# Reading a minibinder interface on a nematode ShKT protein

The target is a ShKT domain-containing protein from Nippostrongylus brasiliensis, and the sequence used may be only one domain of it.

Target sequence: MQFFVLAAFVFAYASAYPNNCYDTVGTTQCSLHKAKGHCQTEVDQMQRMCPWTCGYCDRTCGDELPTSQCQNVRKNNICGKPTEINYYKKYCAMSCFWCEYKKRCYDRLEAVPNLCANYKAQGECKKDPSYMLEVCAKTCGFC

Starting binder, 63 residues: GYTDEEIDEKFNEYARRKGYEEAVILAEMDFDPPYYEVGFRKKNGRYAIKIISLDELLEFLAQ

Here is the predicted structure of the unmutated complex.
């Protein structure tokens, strides 16, 4: 089982390099936005929706497992689980936000007043680092 | 188009139908159709973050 996963990783890396970093809204819209300079002026939305077109992706960093599987890992807050973190750093790096988008470090829940600060004060950065990496990364010092 | 208040109201109805306690719009992404990053507060007080297009929102609410 592990050997087949490793072999698939090597094969997928060679053939799926563009596929692990993709434009959610499609290349047409992303190219239009890039031509308008939005890769520089609208980084927040472009890193979410057009990371391939804007060139944000670390070309060696992506999801080695199927993206839908990795998105479920993120959805279930497993990305930072201590016993599994190294596995998902390797196999679901893009979906778990382990790839660097070096333009922005922020709390995704910043619109909820005081929430990230309260979570940190309650010790959540240590108790559940996977969830806090997703929602309060700046407050926890993860970036 | 819809006003910010109308969009907020629609996402709170979406949240109610999905069994979330509330919706908070975290970002509006200017695509065609528009996309929204939304935090949905679950019963346990934690937030699930989803990206939902305006078309997906309206289609769901029309059911």
């Amino acid at each position: 089982m592990q050997f087949f996963v490793l072999a698939a990783f090597v094969f997928a890396y060679a053939s799926a390099y563009p596929n692990n970093c993709y434009d959610t809204v499609g290349t047409t819209q992303c190219s239009l936005h890039k031509a308008k300079g939005h890769c520089q002026t609208e980084v927040d939305q472009m890193q979410r929706m057009c990371p391939w077109t804007c060139g944000y992706c670390d070309r060696t960093c992506g999801d080695e497992l199927p993206t839908s599987q990795c998105q479920n890992v993120r959805k279930n807050n497993i990305c930072g689980k201590p016993t599994e973190i190294n596995y998902y750093k390797k196999y679901c790096a893009m979906s778990c936000f382990w790839c660097e988008y070096k333009k922005r470090c922020y709390d995704r829940l910043e619109a909820v007043p005081n929430l990230c600060a309260n979570y940190k004060a309650q010790g959540e950065c240590k108790k559940d680092p996977s969830y806090m990496l997703e929602v309060c990364a700046k407050t926890c010092g993860f970036c | 188009g819809y006003t910010d208040e109308e969009i907020d109201e629609k996402f709170n109805e979406y949240a109610r139908r999905k069994g979330y306690e509330e919706a908070v719009i975290l970002a509006e992404m200017d695509f065609d159709p528009p996309y929204y990053e939304v935090g949905f507060r679950k019963k346990n007080g934690r937030y699930a973050i989803k990206i939902i297009s305006l078309d997906e929102l309206l289609e769901f609410l029309a059911q």

The site spans target helices and loops. In one region, V25 and M49 offer nonpolar surface beside polar Q29, H33 and Q45. In another, L109, L115 and Y131 lie among charged R108, E124 and D128. The binder meets both with three strands and a loop.

All structures here are computed, so every effect on binding is a prediction rather than a measurement. Each candidate is built from and compared with the working design, the best so far.

## E28->K + F31->I + R46->L

These changes are predicted to leave the binder binding far less tightly. No reliable pose emerges. Binder F31 had nestled among target V25, H33 and M49, while binder R46 formed salt bridges with target E124 and D128. Isoleucine lacks the ring and leucine the charge, and either loss could matter, as could reversing the charge of E28.

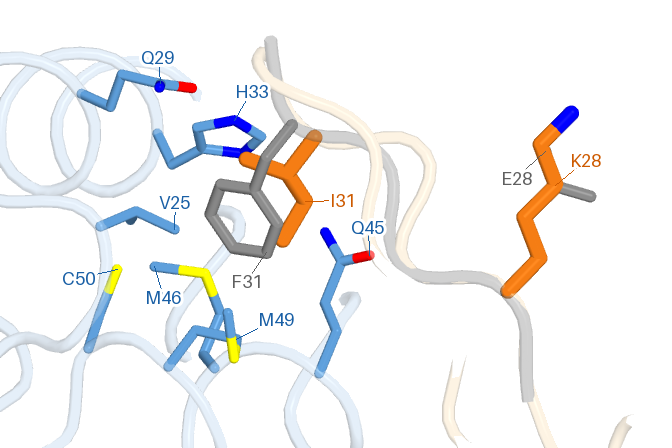
F31->I and E28->K overlaid on the earlier pose near target V25, H33, Q45 and M49, with old side chains gray, new ones orange and target residues blue. These views use one predicted model apiece and draw its polar contacts as dashes; some don't hold up in repeat predictions, and the text doesn't count them.

## D30->V + F31->D + I49->P

With these in place, the binder is predicted to bind worse, and its placement is uncertain. Aspartate puts a charge into F31's largely nonpolar seat. Proline may distort strand 3, where binder I49 rested on target R108, L109 and V135. D30 had bonded through its backbone, so valine's effect is harder to judge.

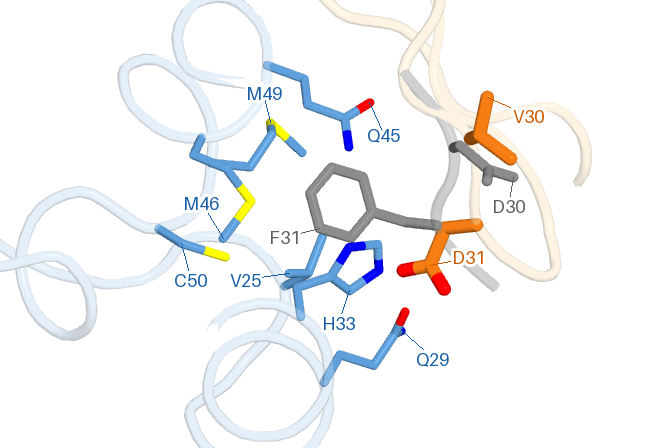
F31->D and D30->V overlaid on the earlier pose near target Q29, H33, Q45 and M49.

## A27->K + M29->A + I49->M

Against the target, this variant is predicted to perform far better, and it becomes the working design. Binder K27 now grazes target E42, an opposite charge. Binder A29 keeps target Q45 but gives up methionine's contacts with target R48 and M49. Binder M49 touches the same residues as isoleucine did, perhaps fitting more easily because it is flexible and unbranched.

Some contacts disappear, including the salt bridge from binder E37 to target R48, and no single change can claim the gain.

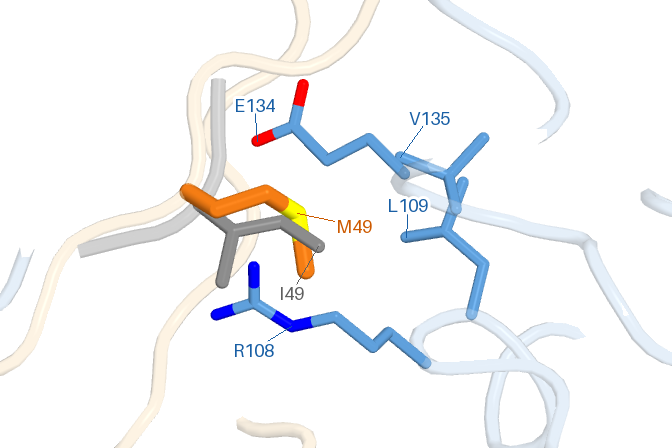
I49->M, with the old binder overlaid on the new pose, beside target R108, L109, E134 and V135.

## G45->S + R46->Y + Y47->H

This trio is expected to leave binding much weaker, and the model cannot settle on a pose. In the working design, the backbones of binder G45 and Y47 hydrogen-bond to target Y119 and Y131. Serine may strain that geometry, tyrosine cannot replace R46's salt bridges, and histidine offers less nonpolar surface to target L109 and L115.

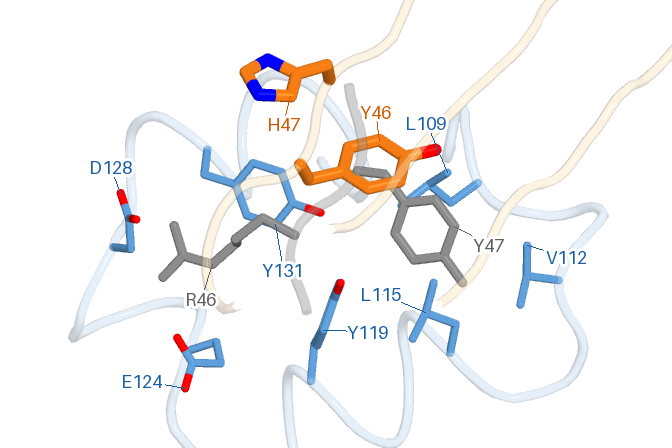
R46->Y and Y47->H overlaid on the earlier pose near target L109, L115, E124, D128 and Y131.

## E59->D

With E59->D in place, the binder is predicted to bind better, and the change is carried forward. This helix 2 residue keeps its charge and shortens by one carbon. Neither version touches the target consistently, so the contacts do not explain the gain.

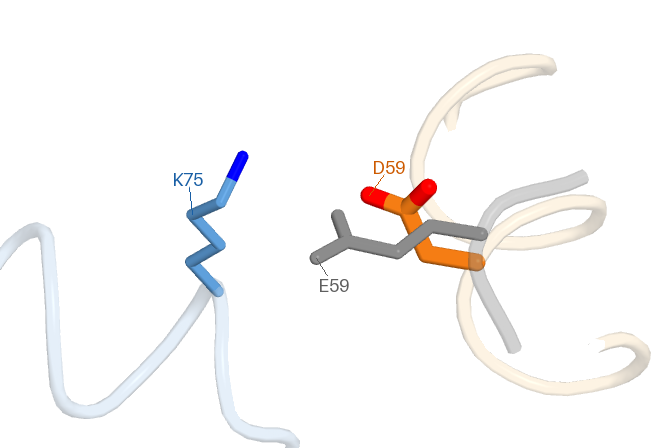
E59->D shown with target K75.

## G45->V + Y47->W + M49->R

This variant is predicted to perform far worse than the working design, with no dependable pose. All three strand 3 residues grow. Valine and tryptophan may crowd the backbone hydrogen bonds, while arginine brings a positive charge to where binder M49 lay against target R108.

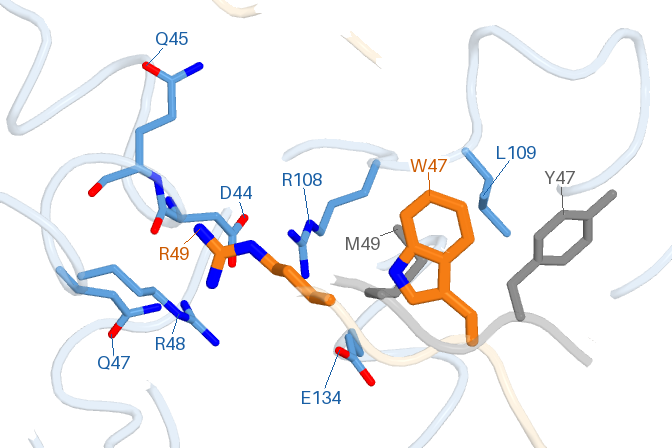
Y47->W and M49->R overlaid on the earlier pose near target R48, R108, L109 and E134.

## A29->Q + D32->N + Y47->L

The binder is expected to hold far less tightly after these changes, and its position is unresolved. Glutamine adds bulk where binder A29 met target Q45. Asparagine removes the charge from binder D32, whose backbone bonded to target Q29. Leucine stays nonpolar but may not cover target L109 and L115 as a ring does.

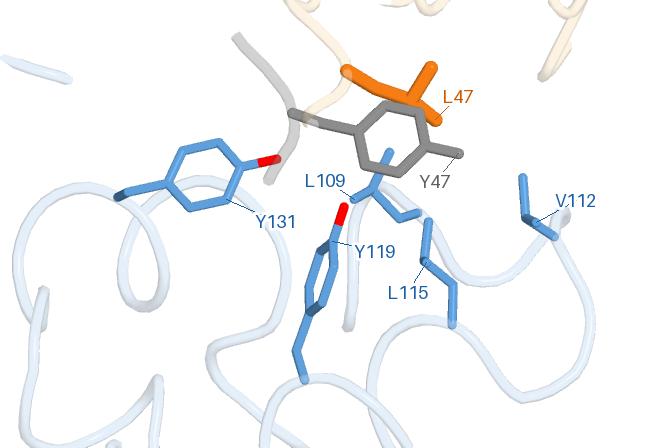
Y47->L beside target L109, L115, Y119 and Y131.

## D8->E + A29->H + Y47->F

With these in place, the binder's computed binding is much worse. Yet binder F47 keeps tyrosine's packing and backbone bond, binder H29 touches target M49 as well as Q45, and position 8 stays off the interface. Binder D30 and F31 even add contacts with target Q45. These contacts do not account for the drop, and they show that touching more need not improve a prediction.

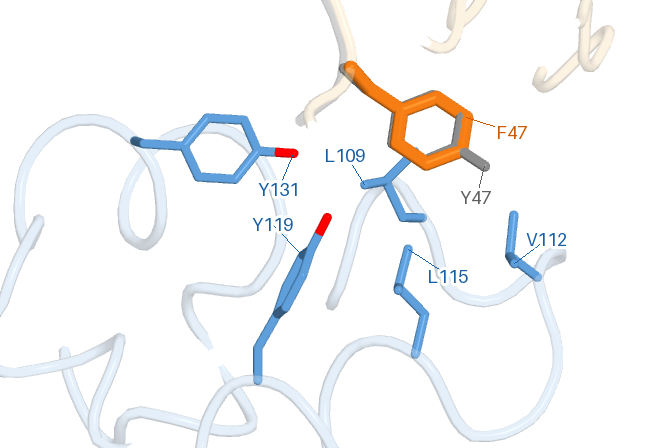
Y47->F beside target L109, L115, Y119 and Y131.

## E28->G

Against the target, the E28->G variant is expected to fare far worse. Binder E28 only brushed target Q45, but with glycine the binder adopts a different pose, in which this position lies near target Y13. Glycine favors strands poorly, so E28 may matter more for supporting strand 1 than for direct contact.

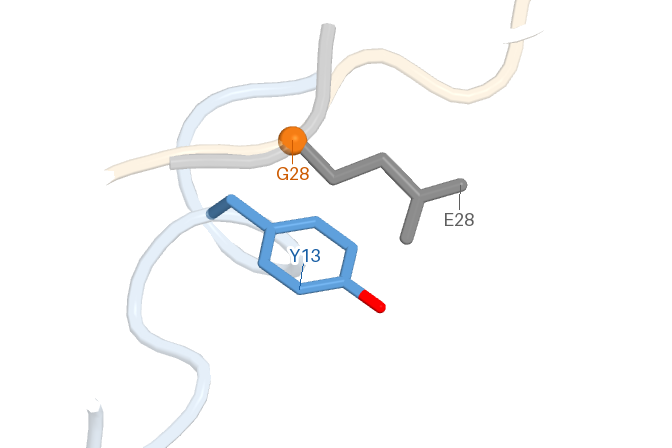
E28->G, with the old binder overlaid on the new pose, near target Y13.

## Y35->I + R46->V + E56->Q

These changes greatly weaken the predicted binding, and no trustworthy pose remains. In the working design, binder Y35 lies against target V25, M49 and F97, and binder E56 forms a salt bridge with target R74. The candidate removes that ring and that charge along with R46's charge, so the cause cannot be singled out.

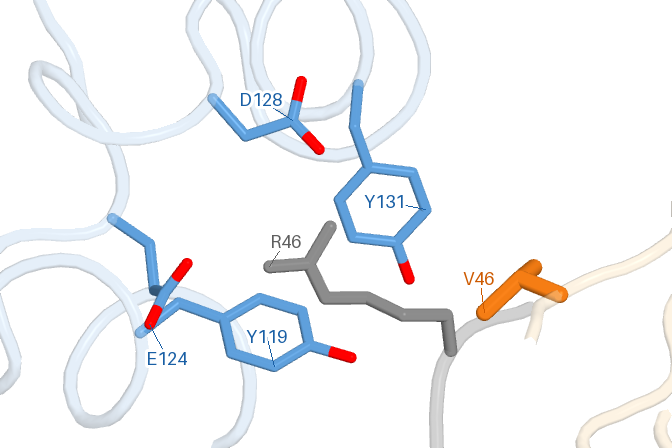
R46->V overlaid on the earlier pose near target E124, D128 and Y131.

## A29->G

With A29->G in place, the binder is predicted to bind far worse. Losing one methyl group leaves only a faint contact with target Q45, and the neighboring loop sits differently. Binder D30 and D32 lose their backbone bonds to target H33 and Q29, while F31 trades target Q29 for Q45 and M46. Alanine seems to help hold this loop in position.

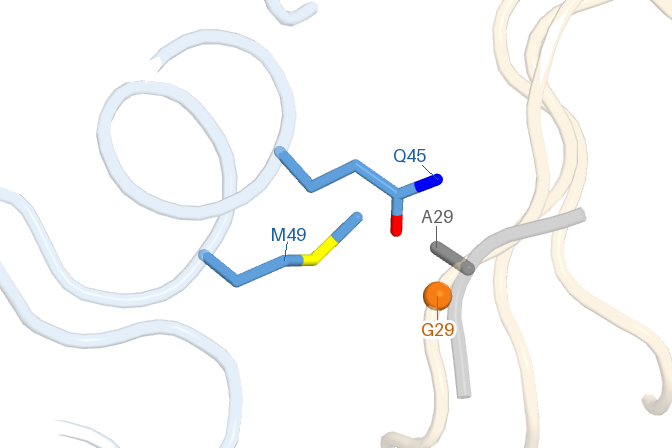
A29->G beside target Q45 and M49.

## L26->M + F31->Y + E37->Q

The prediction for this variant is far worse than for the working design, and its docking is unclear. Each change looks mild. However, methionine reshapes binder L26's contact with target L109, tyrosine adds a hydroxyl that F31's seat may not accommodate, and glutamine cannot keep E37's salt bridge with target R108.

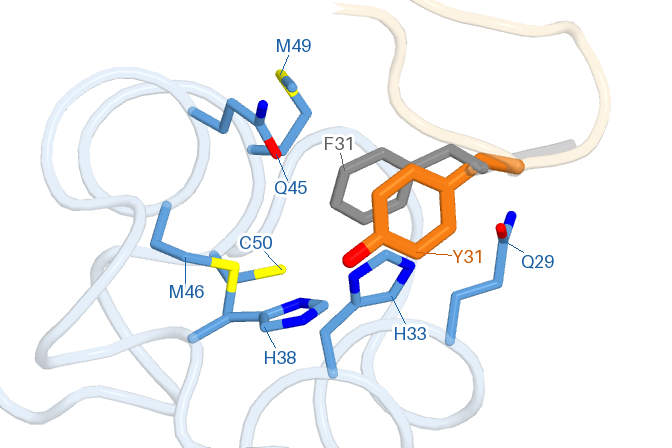
F31->Y overlaid on the earlier pose near target H33, H38, M49 and C50.

## F31->Y + Y47->R + M49->E

This set is predicted to leave the binder binding much less tightly. The model finds no convincing placement. Besides the extra hydroxyl at binder position 31, charged side chains replace two that lay against target L109. Burying charge is generally costly, and the glutamate could also be repelled by target E134.

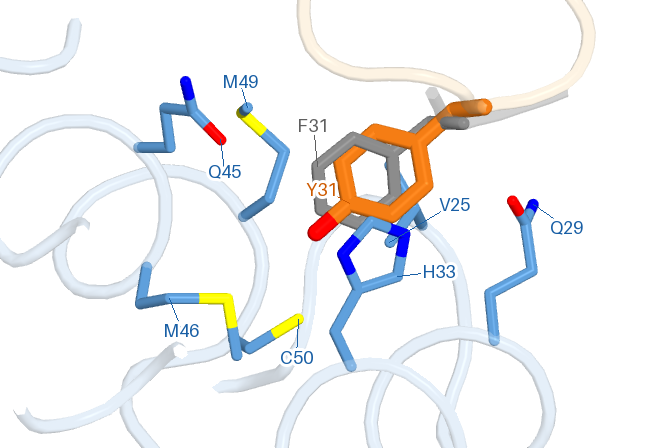
F31->Y overlaid on the earlier pose near target V25, H33, M49 and C50.

## E37->Q

With E37->Q alone, the binder is expected to bind far worse. Binder E37 sits close to the like charges of target E42 and D44, but it also hydrogen-bonds to target Q45 and pairs with R108. Glutamine removes the repulsion and bonds to D44, while binder Y47 picks up target V112. The lost Q45 and R108 interactions appear to outweigh those gains.

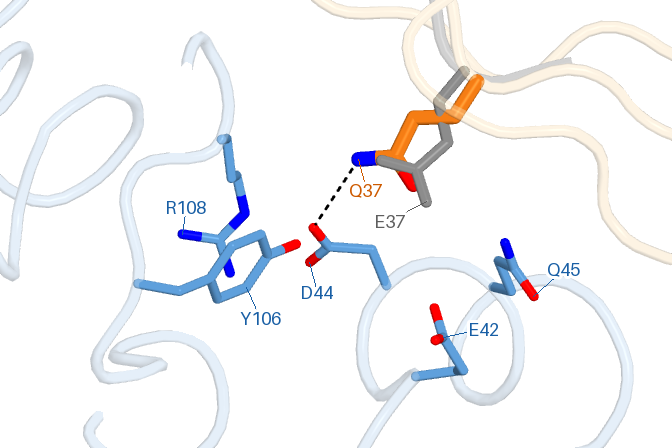
E37->Q among target E42, D44, Q45 and R108.

## F31->S + D32->A + E37->Q

Against the target, this variant is predicted to do far worse, without a well-defined pose. E37->Q is already costly alone. Serine also vacates most of the space filled by binder F31, and alanine may alter the loop where binder D32 bonded to target Q29.

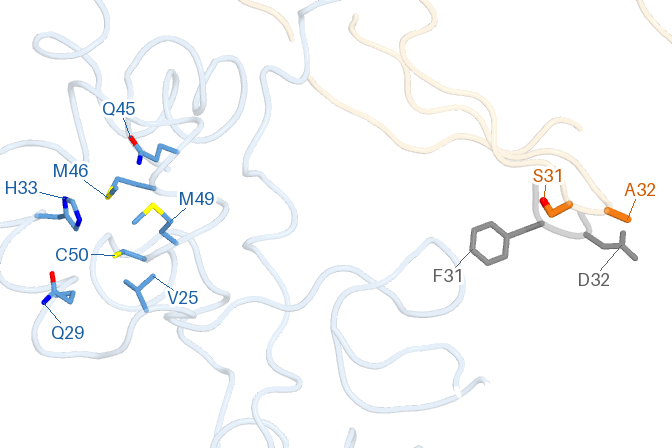
F31->S and D32->A near target V25, Q29, H33 and M49.

## Y35->F + Y47->D + M49->R

These changes are expected to loosen binding sharply, and the arrangement of the complex becomes uncertain. Binder Y35 loses only its hydroxyl, but positions 47 and 49 again present charges to target L109, L115 and V135. That mismatch is a likely contributor, though it is not isolated.

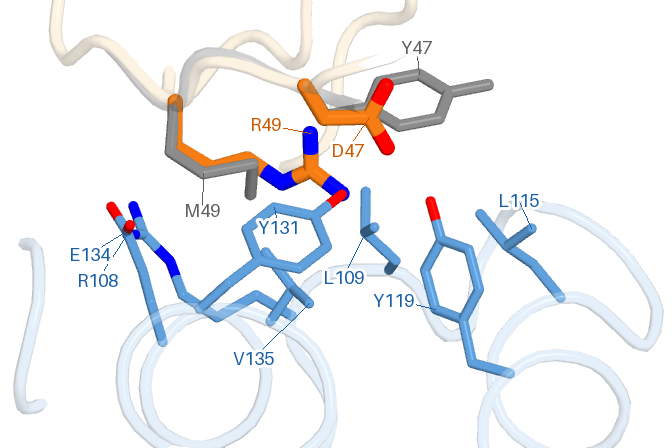
M49->R and Y47->D overlaid on the earlier pose near target R108, L109, L115 and V135.

## Y35->F + R46->H + E56->M

With these in place, the binder is predicted to bind much worse, and its pose shifts. Binder H46 still touches target Y131 but pairs with neither E124 nor D128. Binder F35 and M56 only skim target T24, giving up the former nonpolar packing and the R74 salt bridge. Binder A29, D30 and F31 also lose contacts, suggesting that the disturbance spreads across the interface.

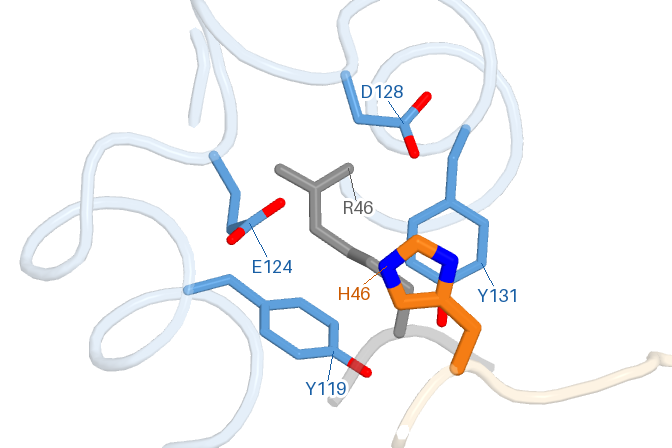
R46->H near target E124, D128 and Y131.

## K27->F + E28->K + E56->Q

This variant is expected to perform far worse than the working design, where binder K27 forms a salt bridge with target E42. Phenylalanine lies against target D44, Q45 and R48 instead, while binder K28 and Q56 make no lasting contact. Binder E37 regains target R48, but this apparently cannot offset the changes, which include losing the E42 and R74 pairings.

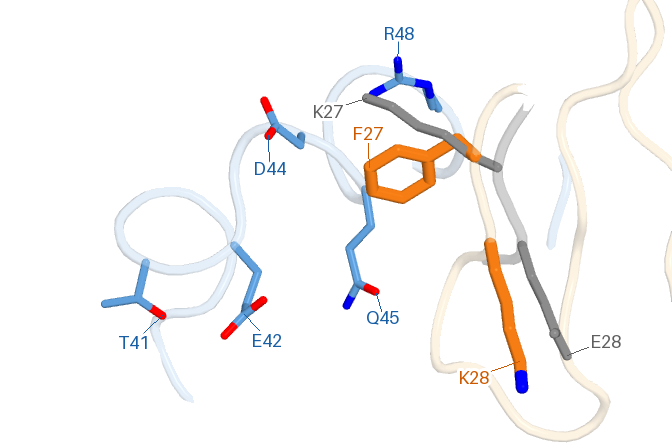
K27->F and E28->K near target E42, D44, Q45 and R48.

## What this target wants from a binder

The best design carries A27->K + M29->A + I49->M + E59->D. It is predicted to bind far better than the start, with a confidently modeled interface.

Final sequence: GYTDEEIDEKFNEYARRKGYEEAVILKEADFDPPYYEVGFRKKNGRYAMKIISLDELLDFLAQ

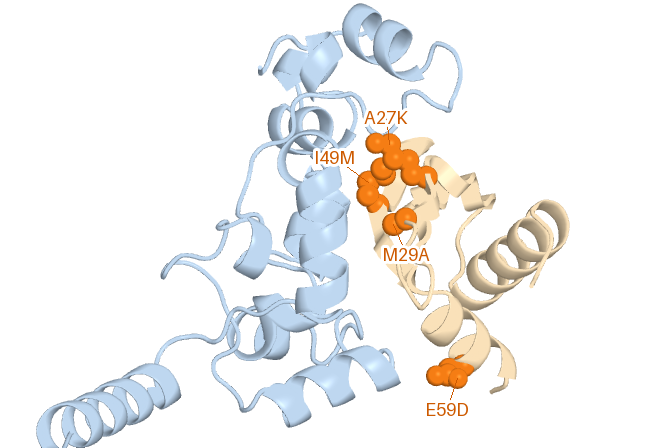
The final complex, with the target pale blue, the binder pale orange and side chains that differ from the start as orange spheres.

The predictions favor nonpolar packing in both regions of the site. Binder F31 and Y35 set rings against target V25 and M49, while binder L26, Y47 and M49 gather around target L109. Backbone hydrogen bonds from binder D30, D32, G45 and Y47 accompany this packing.

They also favor complementary charges: binder K27 with target E42, E37 with R108, R46 with E124 and D128, and E56 with R74. Of these, only E37 is tested alone, so the others, like the packing residues, rest on modeled contacts and combined changes.

Alanine at binder position 29 and aspartate at 59 belong to the favored design, though the contacts offer no reason for the latter. The clearest things to avoid are glycine at 28 or 29 and glutamine at 37. Less directly, the predictions argue against replacing F31 or R46 and against charges at 47 or 49.